# Side-chain replacements in a minibinder against a DUF768 protein

The target is a DUF768 domain-containing protein from Sphingomonas.

Target sequence: MSDLAKEFLTEWSLKRDPAPISHADATVAAERWEAEAAENGITPDELHEAAGGSIADYLLRTYGTTD

Starting binder sequence: SYERIYEETIARIRAIFERNGLPEAIFEKIRPTLERWARNGASAREVLRFNMSLGKDFRAFSDSPEVRAAKLEVVLRIRAFLARLEAARAHQ

Predicted starting complex, target first:
């Protein structure tokens, strides 16, 4: 497991407003998070392993859903 | 050795800079940082923040797809460097 991926998730989670999120918005945000992680040399597999699954599910689980 | 890992990595990153016409000033931020990390180690937070700072420097120079690809290549070389250091420290 990449310590870098875990640090990325921590930093990005702290930057985000902790408000609940819709499934649609979680999908869009996940795409952006994966792209930004890739720019920092974090593979999708590493990011997903650190998140315990997809980034969209991570967001919904972490902040709660509006829908 | 740590010195060999550092020197090999720096040579590969310099080659990326030369191939892509990247500014020496950015390279000179990388060189001492990796030397320090070879000697002292680095936390994931330090590495992530340095990579983000490099992203800013690269974008300030050029926002072309070619420069973005070169930046990623550099970041991946830095990551490989850190993995090699970790393996060497584990006394395998």
């Amino acid at each position: 497991m990449s310590d870098l991926a875990k640090e990325f998730l921590t930093e990005w989670s702290l930057k985000r407003d902790p408000a609940p999120i819709s499934h649609a918005d979680a999908t869009v945000a996940a795409e952006r998070w994966e792209a930004e992680a890739a720019e920092n040399g974090i593979t999708p597999d590493e990011l997903h392993e650190a998140a315990g699954g997809s980034i969209a599910d991570y967001l919904l689980r972490t902040y709660g859903t509006t829908d | 050795s740590y010195e060999r890992i550092y020197e090999e990595t720096i040579a590969r990153i310099r080659a990326i800079f030369e191939r892509n016409g990247l500014p020496e000033a950015i390279f000179e931020k990388i060189r001492p940082t990796l030397e320090r990390w070879a000697r002292n180690g680095a936390s994931a937070r330090e590495v992530l923040r340095f990579n983000m700072s490099l992203g800013k420097d690269f974008r300030a120079f050029s926002d072309s797809p070619e420069v973005r690809a070169a930046k990623l290549e550099v970041v991946l070389r830095i990551r490989a460097f850190l993995a090699r250091l970790e393996a060497a420290r584990a006394h395998q």

All structures and changes in binding described here are computed, and none is confirmed by measurement.

## 1. Leu48→Gly

With Leu48→Gly included, the binder is predicted to fall far short of the starting design. Leu48, on the binder's third helix, rests against target Glu7, Phe8, Glu11 and Asn40. With glycine, no reliable bound arrangement emerges. Removing the side chain probably empties a central part of the interface and may also loosen the helix, and leucine stays.

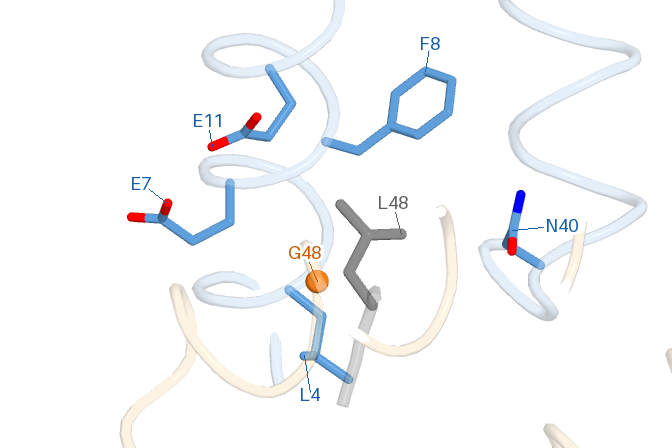
Leu48→Gly, with the old side chain in gray, the new residue in orange, and target Leu4, Glu7, Phe8, Glu11 and Asn40 in blue. These views use one predicted model apiece and draw its polar contacts as dashes; the text goes by what most predictions agree on, which may be fewer bonds.

## 2. Lys71→Glu

Lys71→Glu is expected to weaken the complex greatly. Lys71, on the binder's fourth helix, donates a hydrogen bond to the backbone of target Glu39, whereas the variant cannot be placed with confidence. Glutamate cannot donate that bond and is plausibly repelled by the acidic surface. The replacement is dropped.

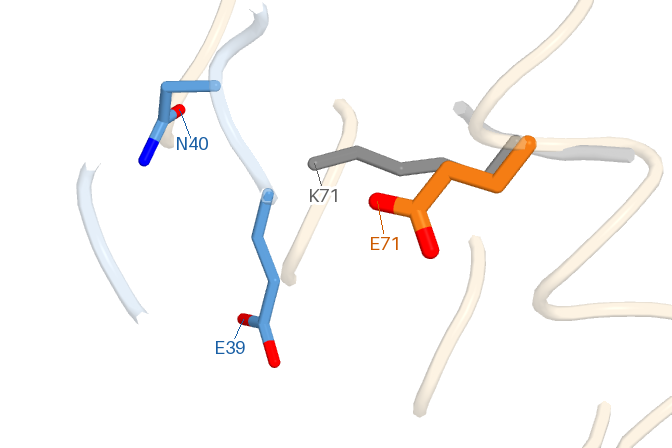
Lys71→Glu, overlaid on the earlier design's pose, beside target Glu39 and Asn40.

## 3. Arg45→Met

Within the binder, Arg45→Met decreases predicted affinity. The third-helix arginine lies against target Glu7 and forms a salt bridge with it, while the methionine variant's position on the target is uncertain. Methionine is long and flexible but neutral, so the lost charge is the likely cost. Arginine remains.

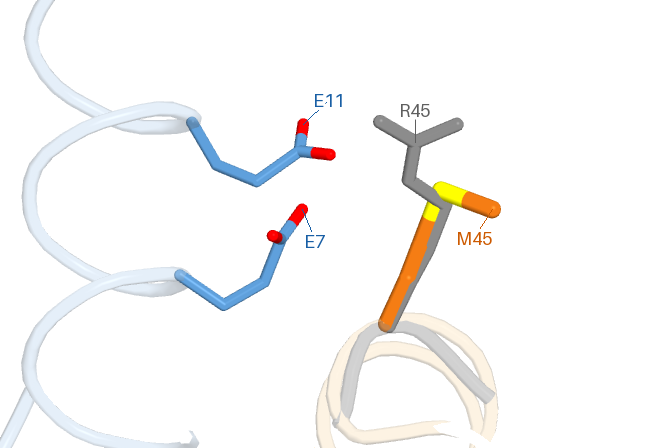
Arg45→Met with target Glu7 and Glu11.

## 4. Lys71→Ala

After Lys71→Ala, the binder shows a large computed loss in affinity relative to the starting design. Alanine's side chain cannot bond to the backbone of target Glu39, and no dependable complex is obtained. Since a neutral residue is also costly, repulsion alone seems not to explain the glutamate result. Lysine appears to contribute in its own right and is kept.

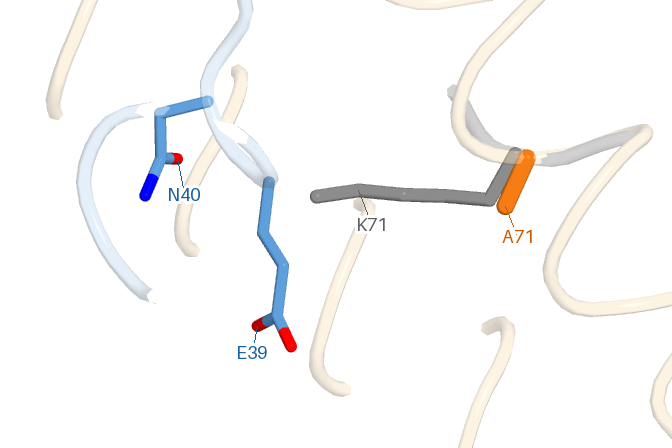
Lys71→Ala, superimposed on the earlier design's pose, near target Glu39 and Asn40.

## 5. Arg45→Leu

The Arg45→Leu variant is predicted to have lower affinity. Leucine keeps contact with target Glu7 and also reaches Glu11, but it forms no salt bridge. Together with methionine, it suggests that nonpolar contact is a poor substitute for positive charge beside these glutamates. The starting design is still the best design so far.

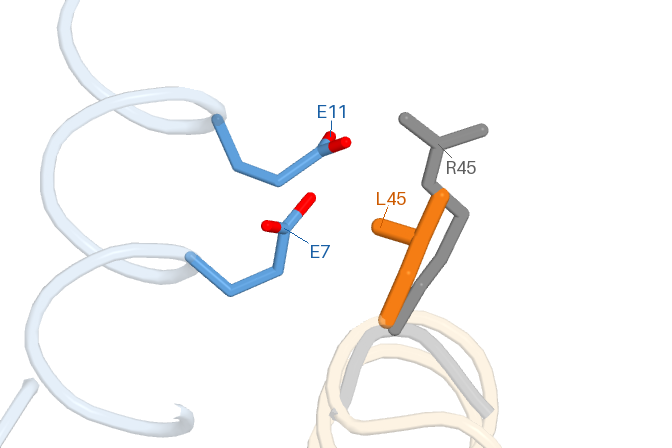
Arg45→Leu beside target Glu7 and Glu11.

## 6. Leu48→Phe

Against the best design so far, Leu48→Phe is modelled as weaker. The ring retains leucine's contacts with target Glu7, Phe8 and Glu11 but loses Asn40, which instead gains a hydrogen bond from binder Lys71. A flat ring apparently fits less well than a branched chain, although both are hydrophobic. Leucine is retained.

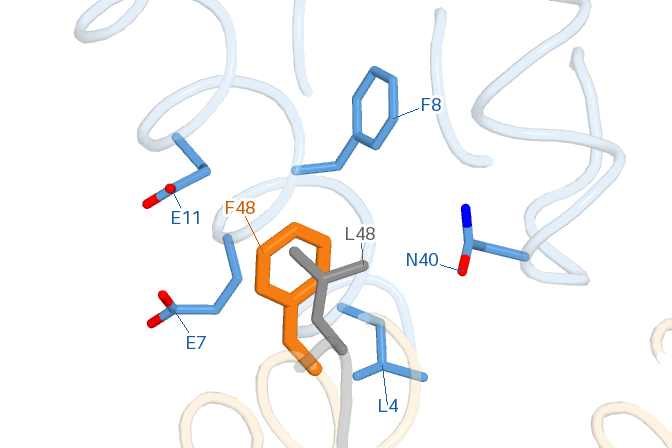
Leu48→Phe among target Leu4, Glu7, Phe8, Glu11 and Asn40.

## 7. Tyr2→Leu

A binder carrying Tyr2→Leu is predicted to track the best design so far closely. The position is on the binder's first helix, where neither side chain makes lasting contact with the target, which probably explains the indifference. The replacement is not carried forward.

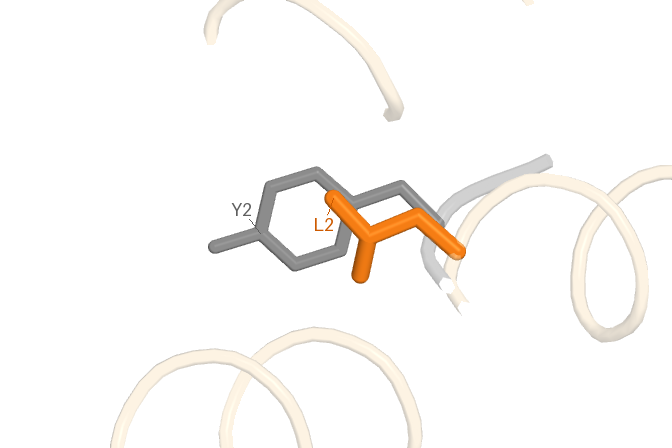
Tyr2→Leu, with no target residue near enough to draw.

## 8. Leu48→Glu

Leu48→Glu is expected to weaken the complex severely. The variant has no trustworthy bound structure, but leucine's surroundings suggest a reason. A carboxylate here would be partly buried against target Phe8 and flanked by the like charges of Glu7 and Glu11. The starting design stands.

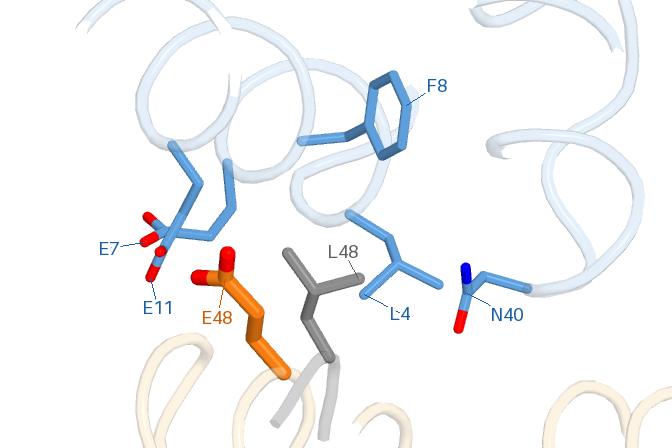
Leu48→Glu, laid onto the earlier design's pose, with target Leu4, Glu7, Phe8, Glu11 and Asn40.

## 9. Gly55→Asn

On the binder's third helix, Gly55→Asn increases predicted affinity. Glycine makes no persistent target contact, whereas asparagine hydrogen-bonds to target Asn40 and the backbone of Glu39. Its amide can both donate and accept, which likely suits this polar patch.

Elsewhere, binder Asn51 gains a hydrogen bond to the backbone of target Asn40, binder Arg59 a salt bridge with target Glu39, and binder Leu82 a contact with target Met1. Binder Lys71 loses its bond to the Glu39 backbone. This variant becomes the best design so far.

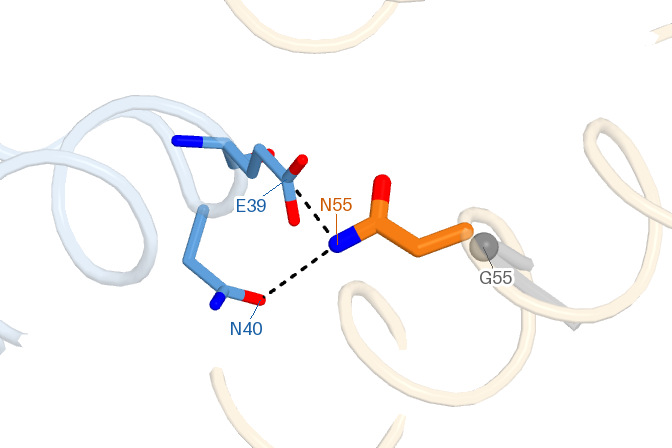
Gly55→Asn with target Glu39 and Asn40.

## 10. Leu48→Tyr

After Leu48→Tyr, computed affinity falls far below that of the best design so far. Leucine still sits against target Glu7, Phe8, Glu11 and Asn40, but the tyrosine variant finds no convincing placement. Its ring may share phenylalanine's poor fit, with a hydroxyl adding length and polarity. It is discarded.

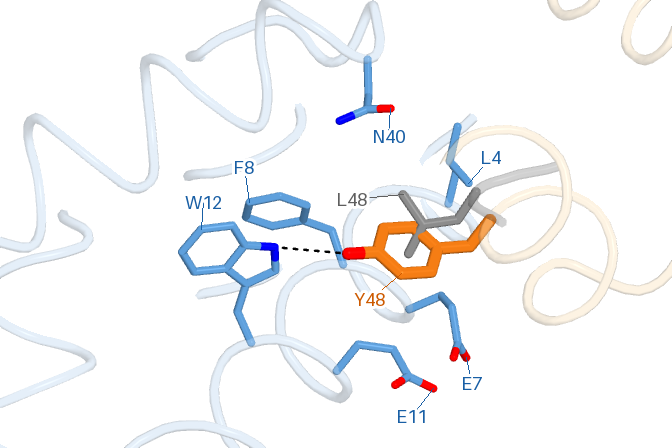
Leu48→Tyr among target Leu4, Glu7, Phe8, Glu11, Trp12 and Asn40.

## 11. Val75→Ser

Val75→Ser is predicted to be an affinity-lowering replacement. Valine, on the binder's fourth helix, leans on target Asn40, while serine only grazes target Glu39 and Gly41. Binder Asn55 gains some packing against Glu39, apparently too little to make up for the lost nonpolar bulk. Serine is not adopted.

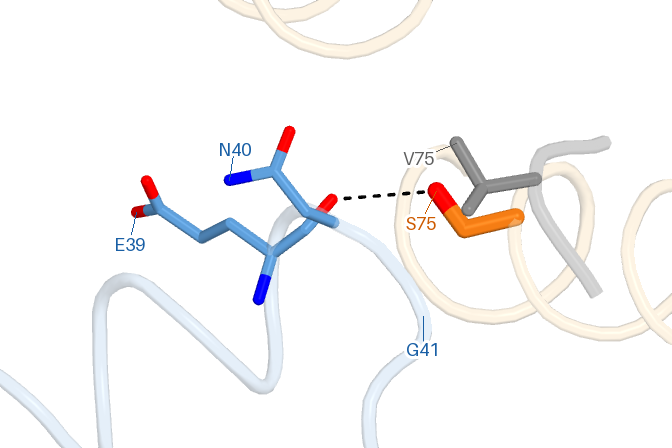
Val75→Ser near target Glu39, Asn40 and Gly41.

## 12. Arg79→Tyr

Compared with the best design so far, Arg79→Tyr is modelled as much weaker. This fourth-helix arginine lies against target Gly41, hydrogen-bonds to its backbone and forms a salt bridge with target Glu46. With tyrosine, the binding mode is unresolved. A rigid, neutral ring presumably cannot serve both the loop backbone and the carboxylate, and arginine stays.

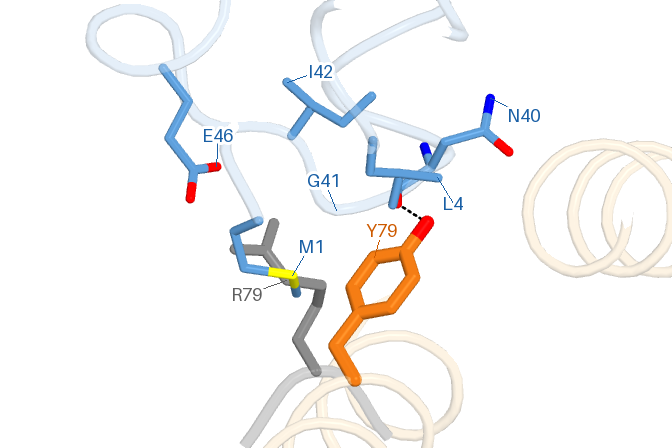
Arg79→Tyr with target Met1, Leu4, Asn40, Gly41, Ile42 and Glu46.

## 13. Leu48→His

With Leu48→His in place, the binder is predicted to underperform the best design so far. Histidine contacts target Glu7, Phe8 and Glu11 and adds a hydrogen bond to Glu11, but no longer meets Asn40.

Binder Asn51 and Asn55 lose their bonds to the target backbone, and binder Met52 parts from target Trp12, although binder Lys71 regains its backbone bond. The polar ring seems to gain its hydrogen bond at the expense of the surrounding fit. Leucine is kept.

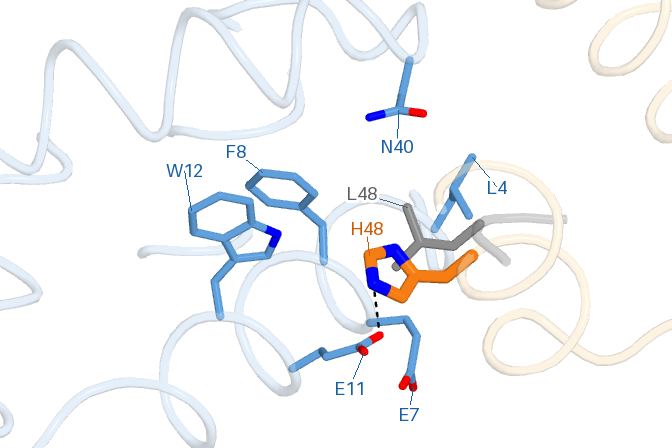
Leu48→His among target Leu4, Glu7, Phe8, Glu11, Trp12 and Asn40.

## 14. Asn55→Ala

Asn55→Ala is expected to weaken the complex. Alanine gives up the hydrogen bonds to target Glu39 and Asn40 and makes no stable contact of its own. In the binder, Asn51 loses its bond to the target backbone and Arg59 its salt bridge, while Lys71 recovers its backbone bond. This largely reverses trial 9, suggesting that the gain there depends on the amide more than on removing a flexible glycine. Asparagine remains.

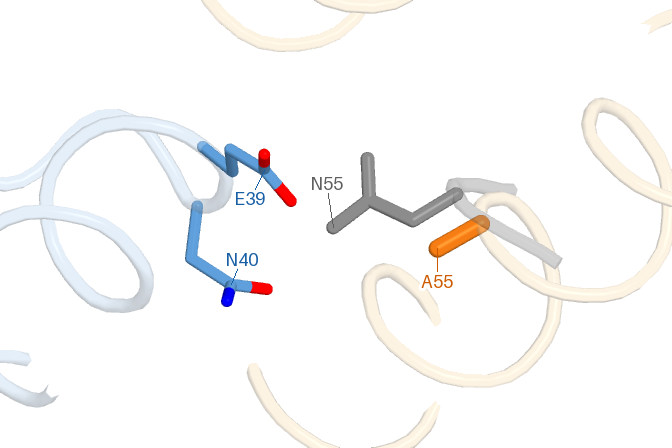
Asn55→Ala beside target Glu39 and Asn40.

## 15. Ala44→Ser

Within the binder's third helix, Ala44→Ser decreases computed affinity. Both residues touch target Asp3, and the only contact lost is between binder Leu82 and target Met1. The local contacts do not explain the result, though partly burying a hydroxyl may carry a cost. Alanine is retained.

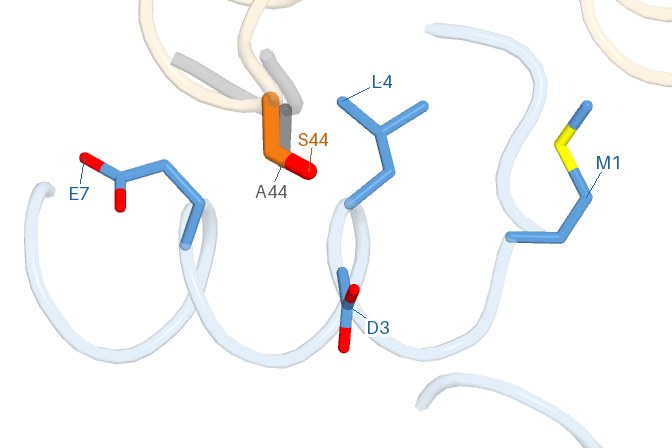
Ala44→Ser with target Met1, Asp3, Leu4 and Glu7.

## 16. Val75→Ile

After Val75→Ile, the binder shows a predicted gain in affinity over the best design so far. Where valine rests on target Asn40, isoleucine only brushes Glu39, Asn40 and Gly41, so its own contacts do not account for the gain. Binder Lys71, however, regains its hydrogen bond to the backbone of target Glu39. Given the loss with serine, nonpolar bulk here may help to seat neighbouring side chains. Ile75 is carried forward with Asn55.

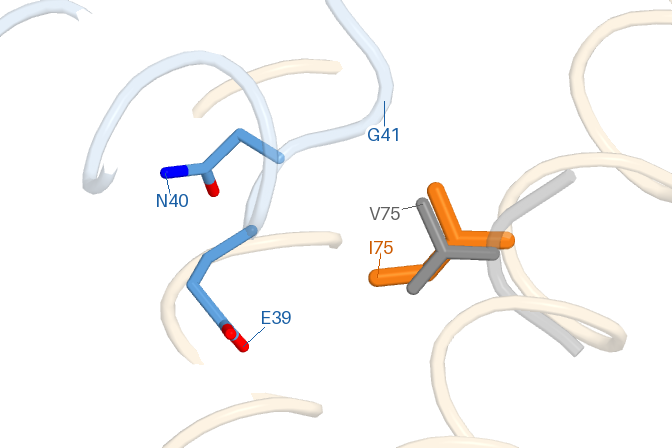
Val75→Ile near target Glu39, Asn40 and Gly41.

## 17. Lys56→Ala

The Lys56→Ala variant is predicted to preserve affinity. Although the position adjoins Asn55 on the binder's third helix, neither lysine nor alanine engages the target consistently. Positive charge seems to matter mainly where it has a partner within reach. The best design so far is unchanged.

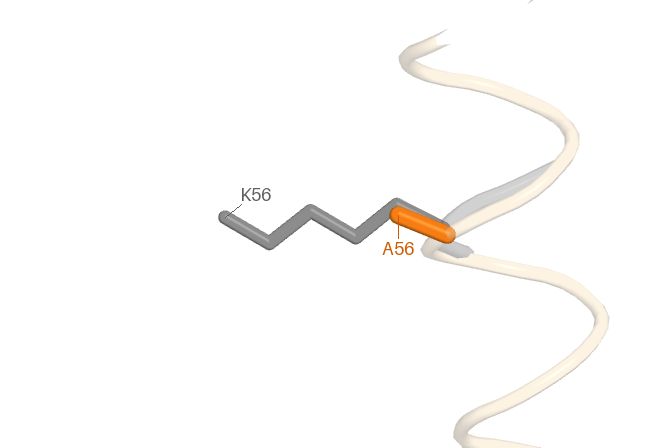
Lys56→Ala, with no target residue close enough to show.

## 18. Lys71→Glu

Against the best design so far, which now carries Asn55 and Ile75, Lys71→Glu is modelled as far weaker. Lysine here makes a salt bridge with target Glu39 as well as the backbone hydrogen bond, and the glutamate variant again cannot be positioned reliably. The improvements nearby apparently do not make lysine dispensable, and it stays.

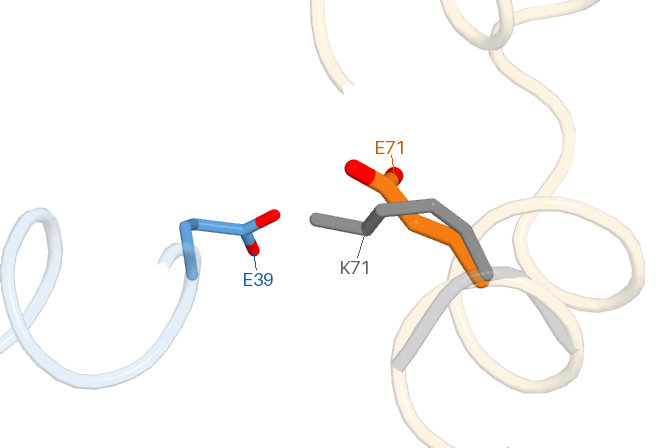
Lys71→Glu, overlaid on the earlier design's pose, beside target Glu39.

## 19. Asn51→Phe

With Asn51→Phe included, the binder is predicted to outbind the best design so far. The third-helix asparagine hydrogen-bonds to the backbone of target Asn40. Phenylalanine trades that bond for packing against target Leu4 and Asn40, and binder Arg79 also comes to touch Leu4. Covering this hydrophobic side chain is probably worth more than a hydrogen bond for which water competes. The replacement is kept.

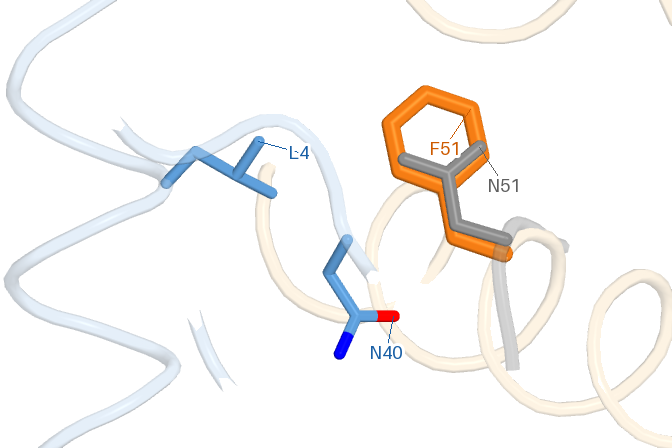
Asn51→Phe with target Leu4 and Asn40.

## The final design and what the target favors

The best design overall carries Asn51→Phe/Gly55→Asn/Val75→Ile. It is predicted to bind far better than the starting design, and its interface is modelled with confidence.

Final binder sequence: SYERIYEETIARIRAIFERNGLPEAIFEKIRPTLERWARNGASAREVLRFFMSLNKDFRAFSDSPEVRAAKLEVILRIRAFLARLEAARAHQ

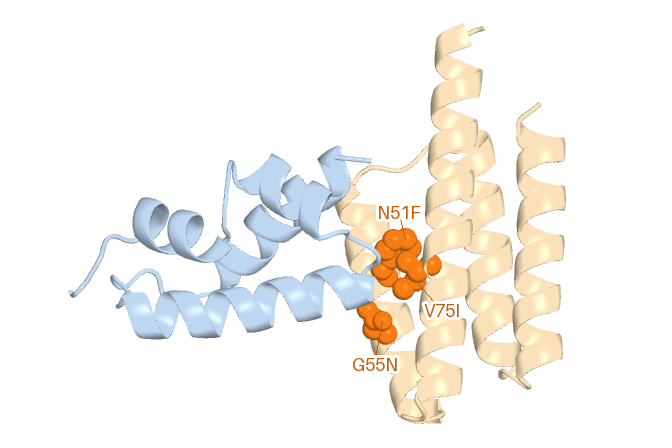
The final complex, with the target in pale blue, the binder in pale orange and the Asn51→Phe/Gly55→Asn/Val75→Ile side chains as orange spheres.

The predictions favor a hydrophobic centre on the binder's third helix. Position 48 prefers leucine, which meets target Leu4, Glu7, Phe8, Glu11 and Asn40. Phenylalanine and histidine do worse there, and glycine, glutamate and tyrosine much worse. A ring is instead favored at position 51, where phenylalanine joins binder Val47 on target Leu4. Alanine is preferred to serine at position 44. At position 75, on the fourth helix, isoleucine does better than valine and valine better than serine, perhaps indirectly.

Around this centre, the predictions favor positive charges and hydrogen-bond donors. Binder Arg45 pairs with target Glu7, binder Lys71 with target Glu39, and binder Arg79 with target Glu46 and the Gly41 backbone. Binder Asn55 supplies an amide to target Glu39 and Asn40. The final model also places binder Arg49 at target Glu11, binder Met52 at target Trp12, and binder Arg68 and Leu72 at target Glu39, although these positions, like Val47, are untested.

The changes to avoid, on these predictions, are removing the positive charge at binder positions 45, 71 or 79, stripping the amide from position 55, placing serine at 44 or 75, and exchanging Leu48 for a tiny, acidic or aromatic residue.